# Interface substitutions in a minibinder against a DJ-1/PfpI domain

The target, taken from a DJ-1/PfpI domain-containing protein of Euteleostomi, had the sequence: MAGKRALVILAKGAEEMETVIPVDVMRRAGIAVTVAGLAGKEPVQCSRDVMICPDSSLEDARKQVWF

The starting design was a 79-residue minibinder: SEETKTFEVNGRTYRLTYRVEDGRTLTMRIDSEDGTVVATISLRRVDGEVKILIIVVEDDENLEEAMEIAIEMVEEFLQ

The two are predicted to dock like this:
């Protein structure tokens, strides 16, 4: 799994389980996962009202060469 | 059904294969010309809301370029 990277883009109304479970599974497999907020770096309200904090904004993730 | 396009980024040619299911789910694969998988993309959108968007970039020696290509393809589809 070395060298794989994943970008999970989190937006208001996202499905909590369908977001978090892949992040968990991929990180357990050694994949470098960045959770990026579509609208910024603030906590995101998902479809069941769970607030999830992204690792960065999508804007910032795009600017960083090293994902 | 699957559709395939080619595109060029930084002088390199890539192949995009994608399938749209029920107008809500998009799966995409980006390959280099030699058939090496560069990235896979999963998107589900319901009533204009993005429910899932996951991009996995497969390892090759140029991860920055692979991720940039994947993000550009997603941005085109979200237009």
């Amino acid at each position: 799994m070395a060298g794989k990277r994943a970008l999970v883009i989190l937006a208001k109304g996202a499905e909590e389980m369908e977001t978090v479970i892949p992040v968990d599974v991929m990180r357990r497999a050694g994949i470098a996962v960045t959770v990026a907020g579509l609208a910024g770096k603030e906590p995101v309200q998902c479809s069941r009202d769970v607030m999830i904090c992204p690792d960065s904004s999508l804007e910032d993730a795009r600017k960083q060469v090293w994902f | 059904s699957e559709e395939t396009k080619t595109f060029e980024v930084n002088g390199r040619t890539y192949r995009l294969t994608y399938r749209v299911e029920d107008g809500r789910t998009l799966t995409m694969r980006i390959d280099s010309e030699d058939g090496t998988v560069v990235a896979t993309i999963s998107l589900r959108r319901v009533d204009g809301e993005v429910k899932i968007l996951i991009i996995v970039v497969e390892d090759d020696e140029n991860l920055e370029e692979a991720m940039e290509i994947a993000i550009e393809m997603v941005e085109e589809f979200l237009q």

At the site, binder strand 5 paired with the backbone of target R5, L7 and I9 and continued along the target loop at G13 and E15. Binder I54 lay against target V8 and P22, while binder R44, on strand 4, formed a salt bridge with target E18. Binder helix 1 met target R62 and F67.

All structures and outcomes described here were computed, and binding was never measured. Each step modified the best design so far, called the template.

## The pairing strand and its surroundings

Step 1 combined V50F and D59S. Binder V50, on strand 5, grazed target A11 and A14, and D59, in the following loop, rested on target G3. Once both were introduced, the design became a far weaker predicted binder and was discarded. No reliable binding geometry emerged. Phenylalanine may have crowded the target loop, although D59S could equally have been responsible.

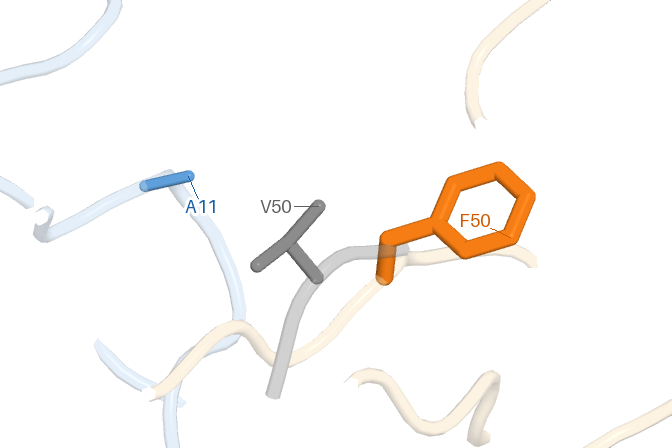
Binder V50F near target A11, with the old side chain gray, the new one orange and the target blue. Here and below, any dashes link polar atoms that lie close in one sampled model; the discussion ignores those that don't recur across predictions.

Step 2 paired I52A on strand 5 with E64I on helix 1. Binder I52 lay against target E18, whereas E64 only brushed target W66. Grafting the pair onto the template greatly loosened its modelled grip, and neither was kept. The binder could not be placed with confidence, so lost packing at position 52 remained only a possible cause.

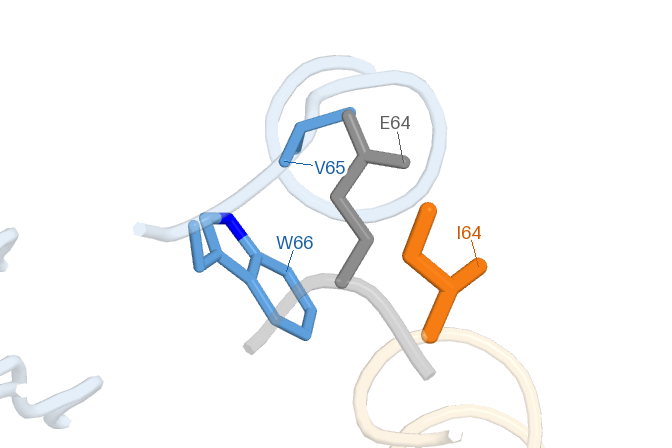
Binder E64I with target V65 and W66.

Step 3 introduced K51L and V57W on strand 5. Binder K51 hydrogen-bonded to the backbones of target G13 and E15 and leaned on E15, while V57 paired with the backbone of target R5. Owing to these substitutions, the predicted complex weakened sharply, and the template stood. No dependable arrangement was found, perhaps because one or both disturbed the strand pairing.

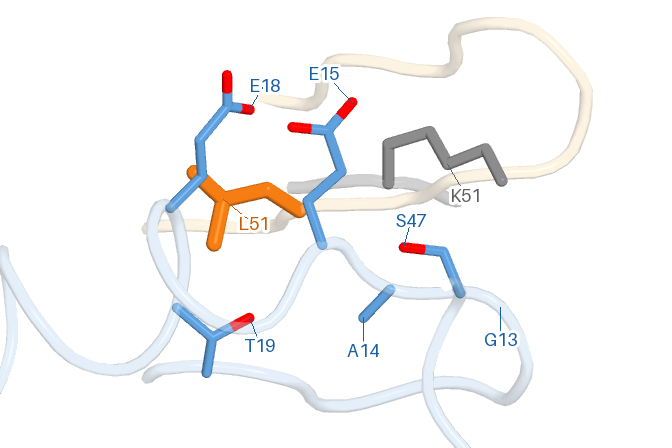
Binder K51L with target G13, A14, E15 and E18.

Step 4 made I52Q and V56L on the same strand. Binder I52 contacted target E18, and V56 scarcely reached target R5, A6 and M26. When both were introduced, predicted binding was greatly improved, and this design became the template. Q52 kept the packing and added a hydrogen bond to the backbone of target E18. L56 settled against target A6 and I31, and binder L63 now met target F67. Both the polar amide and the longer hydrophobic side chain plausibly helped, but their effects were not separated.

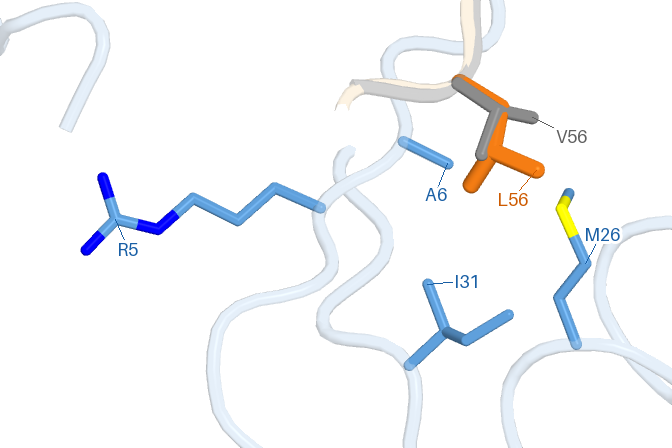
Binder V56L with target R5, A6, M26 and I31.

Step 5 coupled K51L with E64S. Binder K51 held the target loop at G13 and E15, while helical E64 had no persistent contact. With these changes, the design became a much weaker predicted binder and was dropped. Its position was again uncertain. The recurrence with K51L suggested that the loop favored lysine, though that substitution was never tested alone.

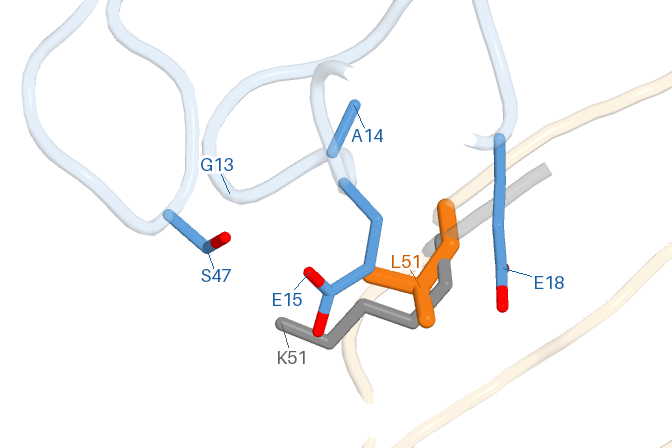
Binder K51L with target G13, E15, E18 and S47.

## The helix and the periphery

Step 6 tested E68L, replacing a binder helix residue that formed a salt bridge with target R62. Grafting it onto the template left the computed grip about the same, so E68 stayed. Leucine contacted target F67, while binder L63 lost its hold on that ring. The new hydrophobic contact may simply have offset what was given up.

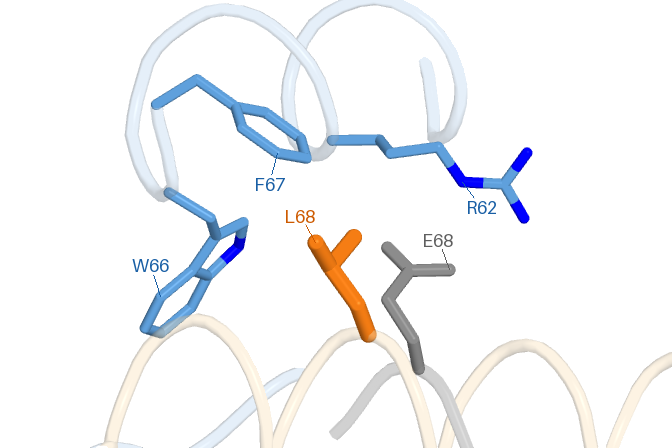
Binder E68L with target R62, W66 and F67.

Step 7 made L63A, shortening the binder helix residue that rested on target F67. Owing to this substitution, the modelled complex strengthened, and A63 was carried forward. Alanine made no lasting target contact, so no new interaction explained the gain. A small side chain may have let the helix sit more easily beside the target's aromatic residues.

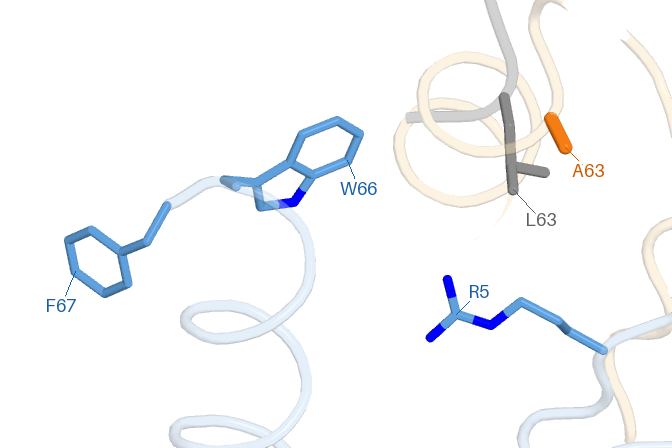
Binder L63A with target R5, W66 and F67.

Step 8 combined R12K on binder strand 2 with E49Q on strand 5. R12 had no stable target contact, and E49 skimmed target K12 and G13. When the pair entered the template, predicted binding improved, and both were retained. Contacts at both positions were unchanged and offered no explanation.

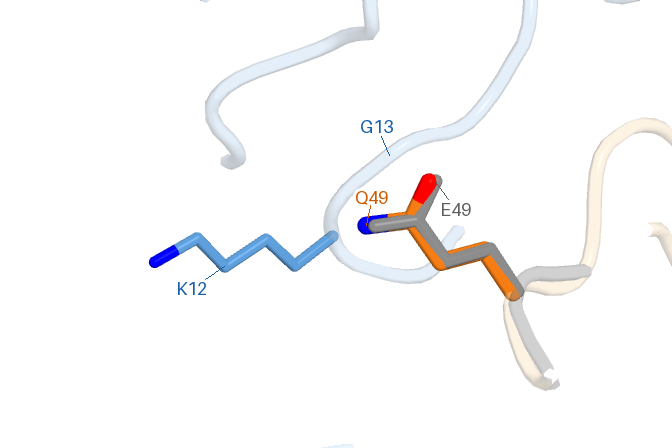
Binder E49Q with target K12 and G13.

Step 9 joined V46K on strand 4 to I71Y on the helix. Binder V46 did not engage the target, while I71 lay against target L7 and R62. Once both were introduced, the design became a weaker predicted binder and was set aside. K46 found no partner, Y71 contacted target R62 and W66, and binder M67 left target L7. Reduced cover of that leucine may have contributed.

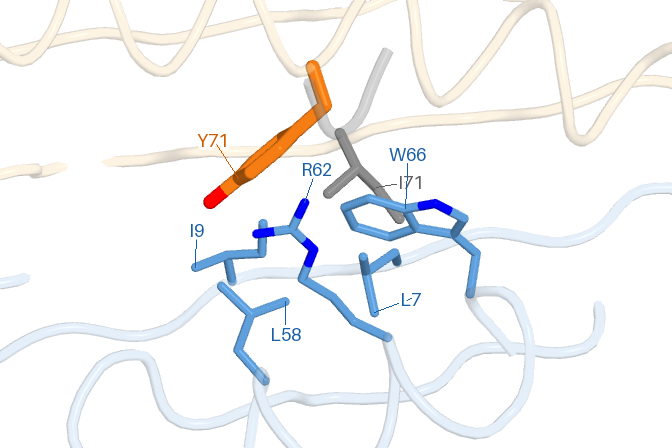
Binder I71Y with target L7, R62 and W66.

Step 10 paired I71Y with V50L. Binder I71 touched target L7 and R62, and V50 lightly met target A11, G13 and A14. Grafting these onto the template loosened its predicted grip, and neither was adopted. L50 pressed on target A11, and Y71 lay against target L58 and R62. As with V50F, extra bulk beside the loop may have been unfavorable, but the tyrosine's share was unknown.

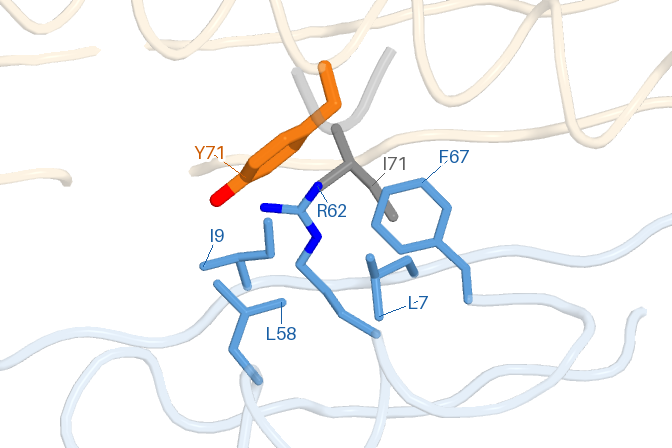
Binder I71Y with target L7, L58 and R62.

Step 11 combined I71Y with A39L on strand 4. Binder A39 had no regular target contact, and I71 still met target L7 and R62. Owing to the pair, the computed complex strengthened and became the template. L39 made no steady contact, but Y71 kept both partners and hydrogen-bonded to the backbone of target F67. Binder V57 gained packing against target R5 and W66, and D59 a backbone bond to target G3. Binder I55 and M67 lost their packing on target L7, and E75 its salt bridge to target R62. Tyrosine offers both a ring and a hydroxyl, but its value apparently depended on context, and L39 may have acted indirectly.

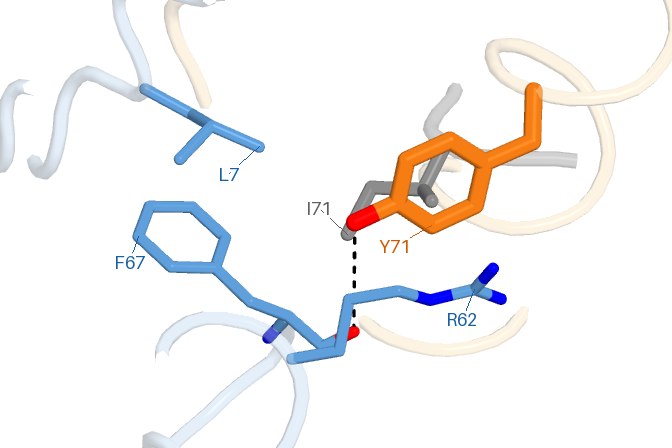
Binder I71Y with target L7, R62 and F67.

## Side chains across the sheet and adjoining helix

Step 12 made R44K and L56I. Binder R44 formed the salt bridge with target E18, and L56 sat against target A6 and I31. When both were introduced, predicted binding was weakened, and the template was retained. K44 preserved the bridge, but I56 shifted to target M26. Binder V57 lost its packing on target R5, and D59 left target G3. Branching nearer the backbone at position 56 may have unsettled this end of the strand.

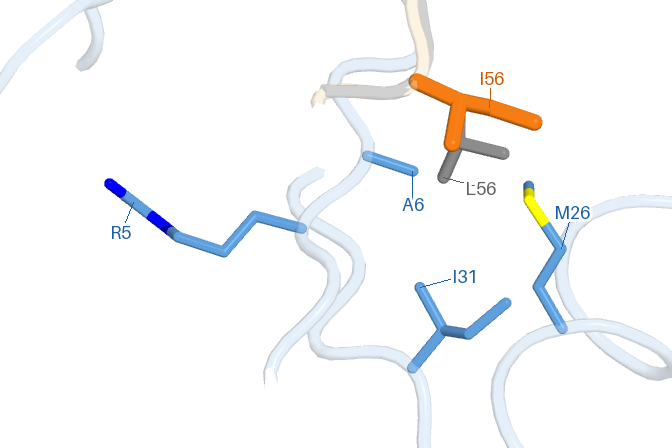
Binder L56I with target R5, A6, M26 and I31.

Step 13 restored two starting residues through Q49E and Q52I. Binder Q49 grazed target K12 and G13, while Q52 lay on target E18 and bonded to its backbone. Once reverted, the design became a far weaker predicted binder, so both glutamines stayed. E49 brushed only target K12, I52 packed without the hydrogen bond, and binder K51 lost its bonds to target G13 and E15. Together with step 4, this suggested that the amide at 52 helped secure the region.

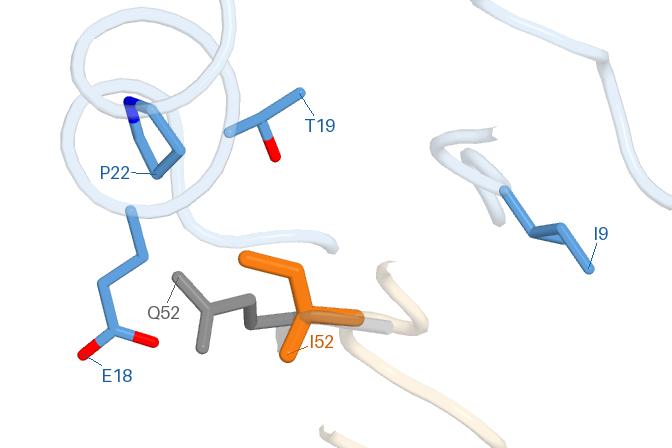
Binder Q52I with target I9, E18, T19 and P22.

Step 14 altered neighbors on strand 5 with I55L and L56Y. Binder I55 paired with the backbone of target L7, and L56 contacted target A6 and I31. Grafting them onto the template loosened its modelled grip, and they were dropped. L55 maintained the pairing, while Y56 exchanged target A6 for K4. Binder D59 and A63 left target W66, and E68 lost its bridge to target R62. The ring was possibly too large for the space leucine had filled.

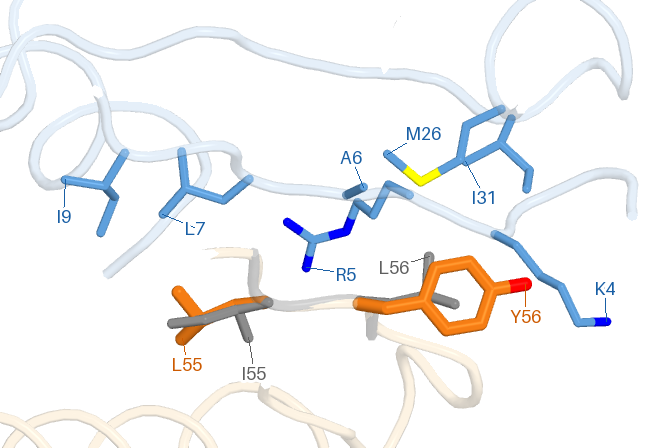
Binder L56Y and I55L with target K4, A6, L7 and I31.

Step 15 tested L53R alone. Binder L53, midway along strand 5, met target I9 through both backbone bonding and packing. Owing to this substitution, the predicted complex weakened greatly, and leucine was kept. R53 retained both interactions, but binder L56 left target A6 and D59 left target G3. New contacts from binder D60 and E64 to target R5 and F67, respectively, did not compensate. A charge beside hydrophobic target I9 was probably costly to shield from water.

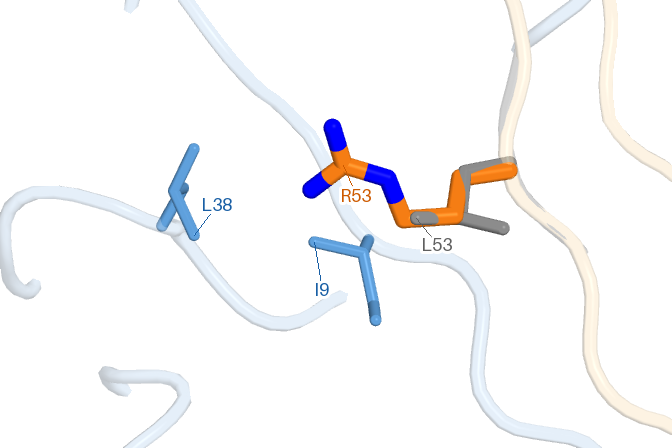
Binder L53R with target I9 and L38.

Step 16 combined R44A and E64I. Binder R44 bridged to target E18, and E64 now rested on target W66. When these entered the template, computed binding was weakened, and neither was kept. A44 lost the bridge, while I64 contacted target V65 and W66, and packing was lost along binder residues 56 to 58. The missing charge pair was a plausible cause, although E64I had also accompanied the decline in step 2.

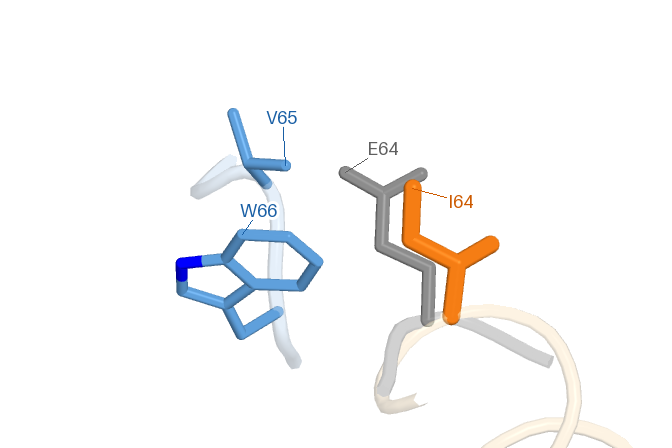
Binder E64I with target V65 and W66.

Step 17 introduced L53M and I55A. Binder L53 paired with and lay against target I9, and I55 paired with target L7. Once both were in place, the design became a far weaker predicted binder and was rejected. These local contacts survived, but binder K51 moved from target G13 and E15 to A11 and K12, and binder D60 bridged to target R5. Removing branched side chains may have changed how the strand sat, particularly as alanine favors strands less than isoleucine does.

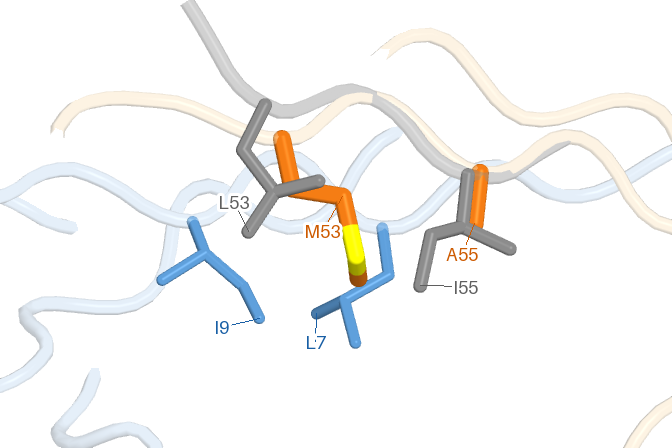
Binder L53M and I55A with target L7 and I9.

Step 18 placed A63W and M67I on the helix. Binder A63 touched target W66, and M67 lay against target W66 and F67. Grafting both onto the template greatly loosened its predicted grip, and the template stood. W63 instead met target R5 and I67 met target L7, while binder V57 lost its packing and D59 its backbone bond to target G3. Bulk at 63 or branching at 67 may have displaced the helix from the aromatic pair.

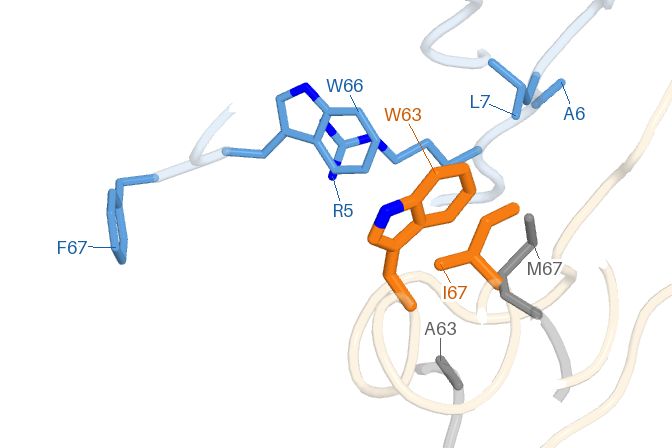
Binder A63W and M67I with target R5, L7, W66 and F67.

## The interface as a whole

The best design came from step 11 and was predicted to bind far better than the start, with a confidently modelled interface. It carried R12K, A39L, E49Q, I52Q, V56L, L63A and I71Y.

Its sequence was: SEETKTFEVNGKTYRLTYRVEDGRTLTMRIDSEDGTVVLTISLRRVDGQVKQLIILVEDDENAEEAMEIAYEMVEEFLQ

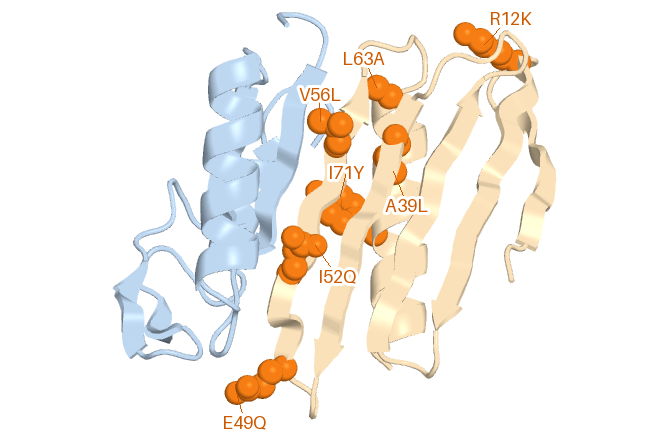
The final complex, with the target pale blue, the binder pale orange and side chains that differ from the start as orange spheres.

The predictions favored a binder strand, spanning positions 51 to 57, paired with the target backbone. Its preferred side chains were polar K51 and Q52 near target E15 and E18, followed by hydrophobic L53, I54, I55, L56 and V57, with L56 reaching target A6 and I31. Binder R44 and E68 supplied opposite charges for target E18 and R62. On the helix, the favored combination was a small A63 and flexible M67 beside target W66, with Y71 against target L7 and R62, the tyrosine being favored only alongside binder L39.

The clearest feature to avoid was arginine at binder position 53. Paired substitutions also argued, less decisively, against added bulk at 50 or 63, leucine at 51, loss of the amide at 52, alanine at 44 or 55, and isoleucine or tyrosine at 56.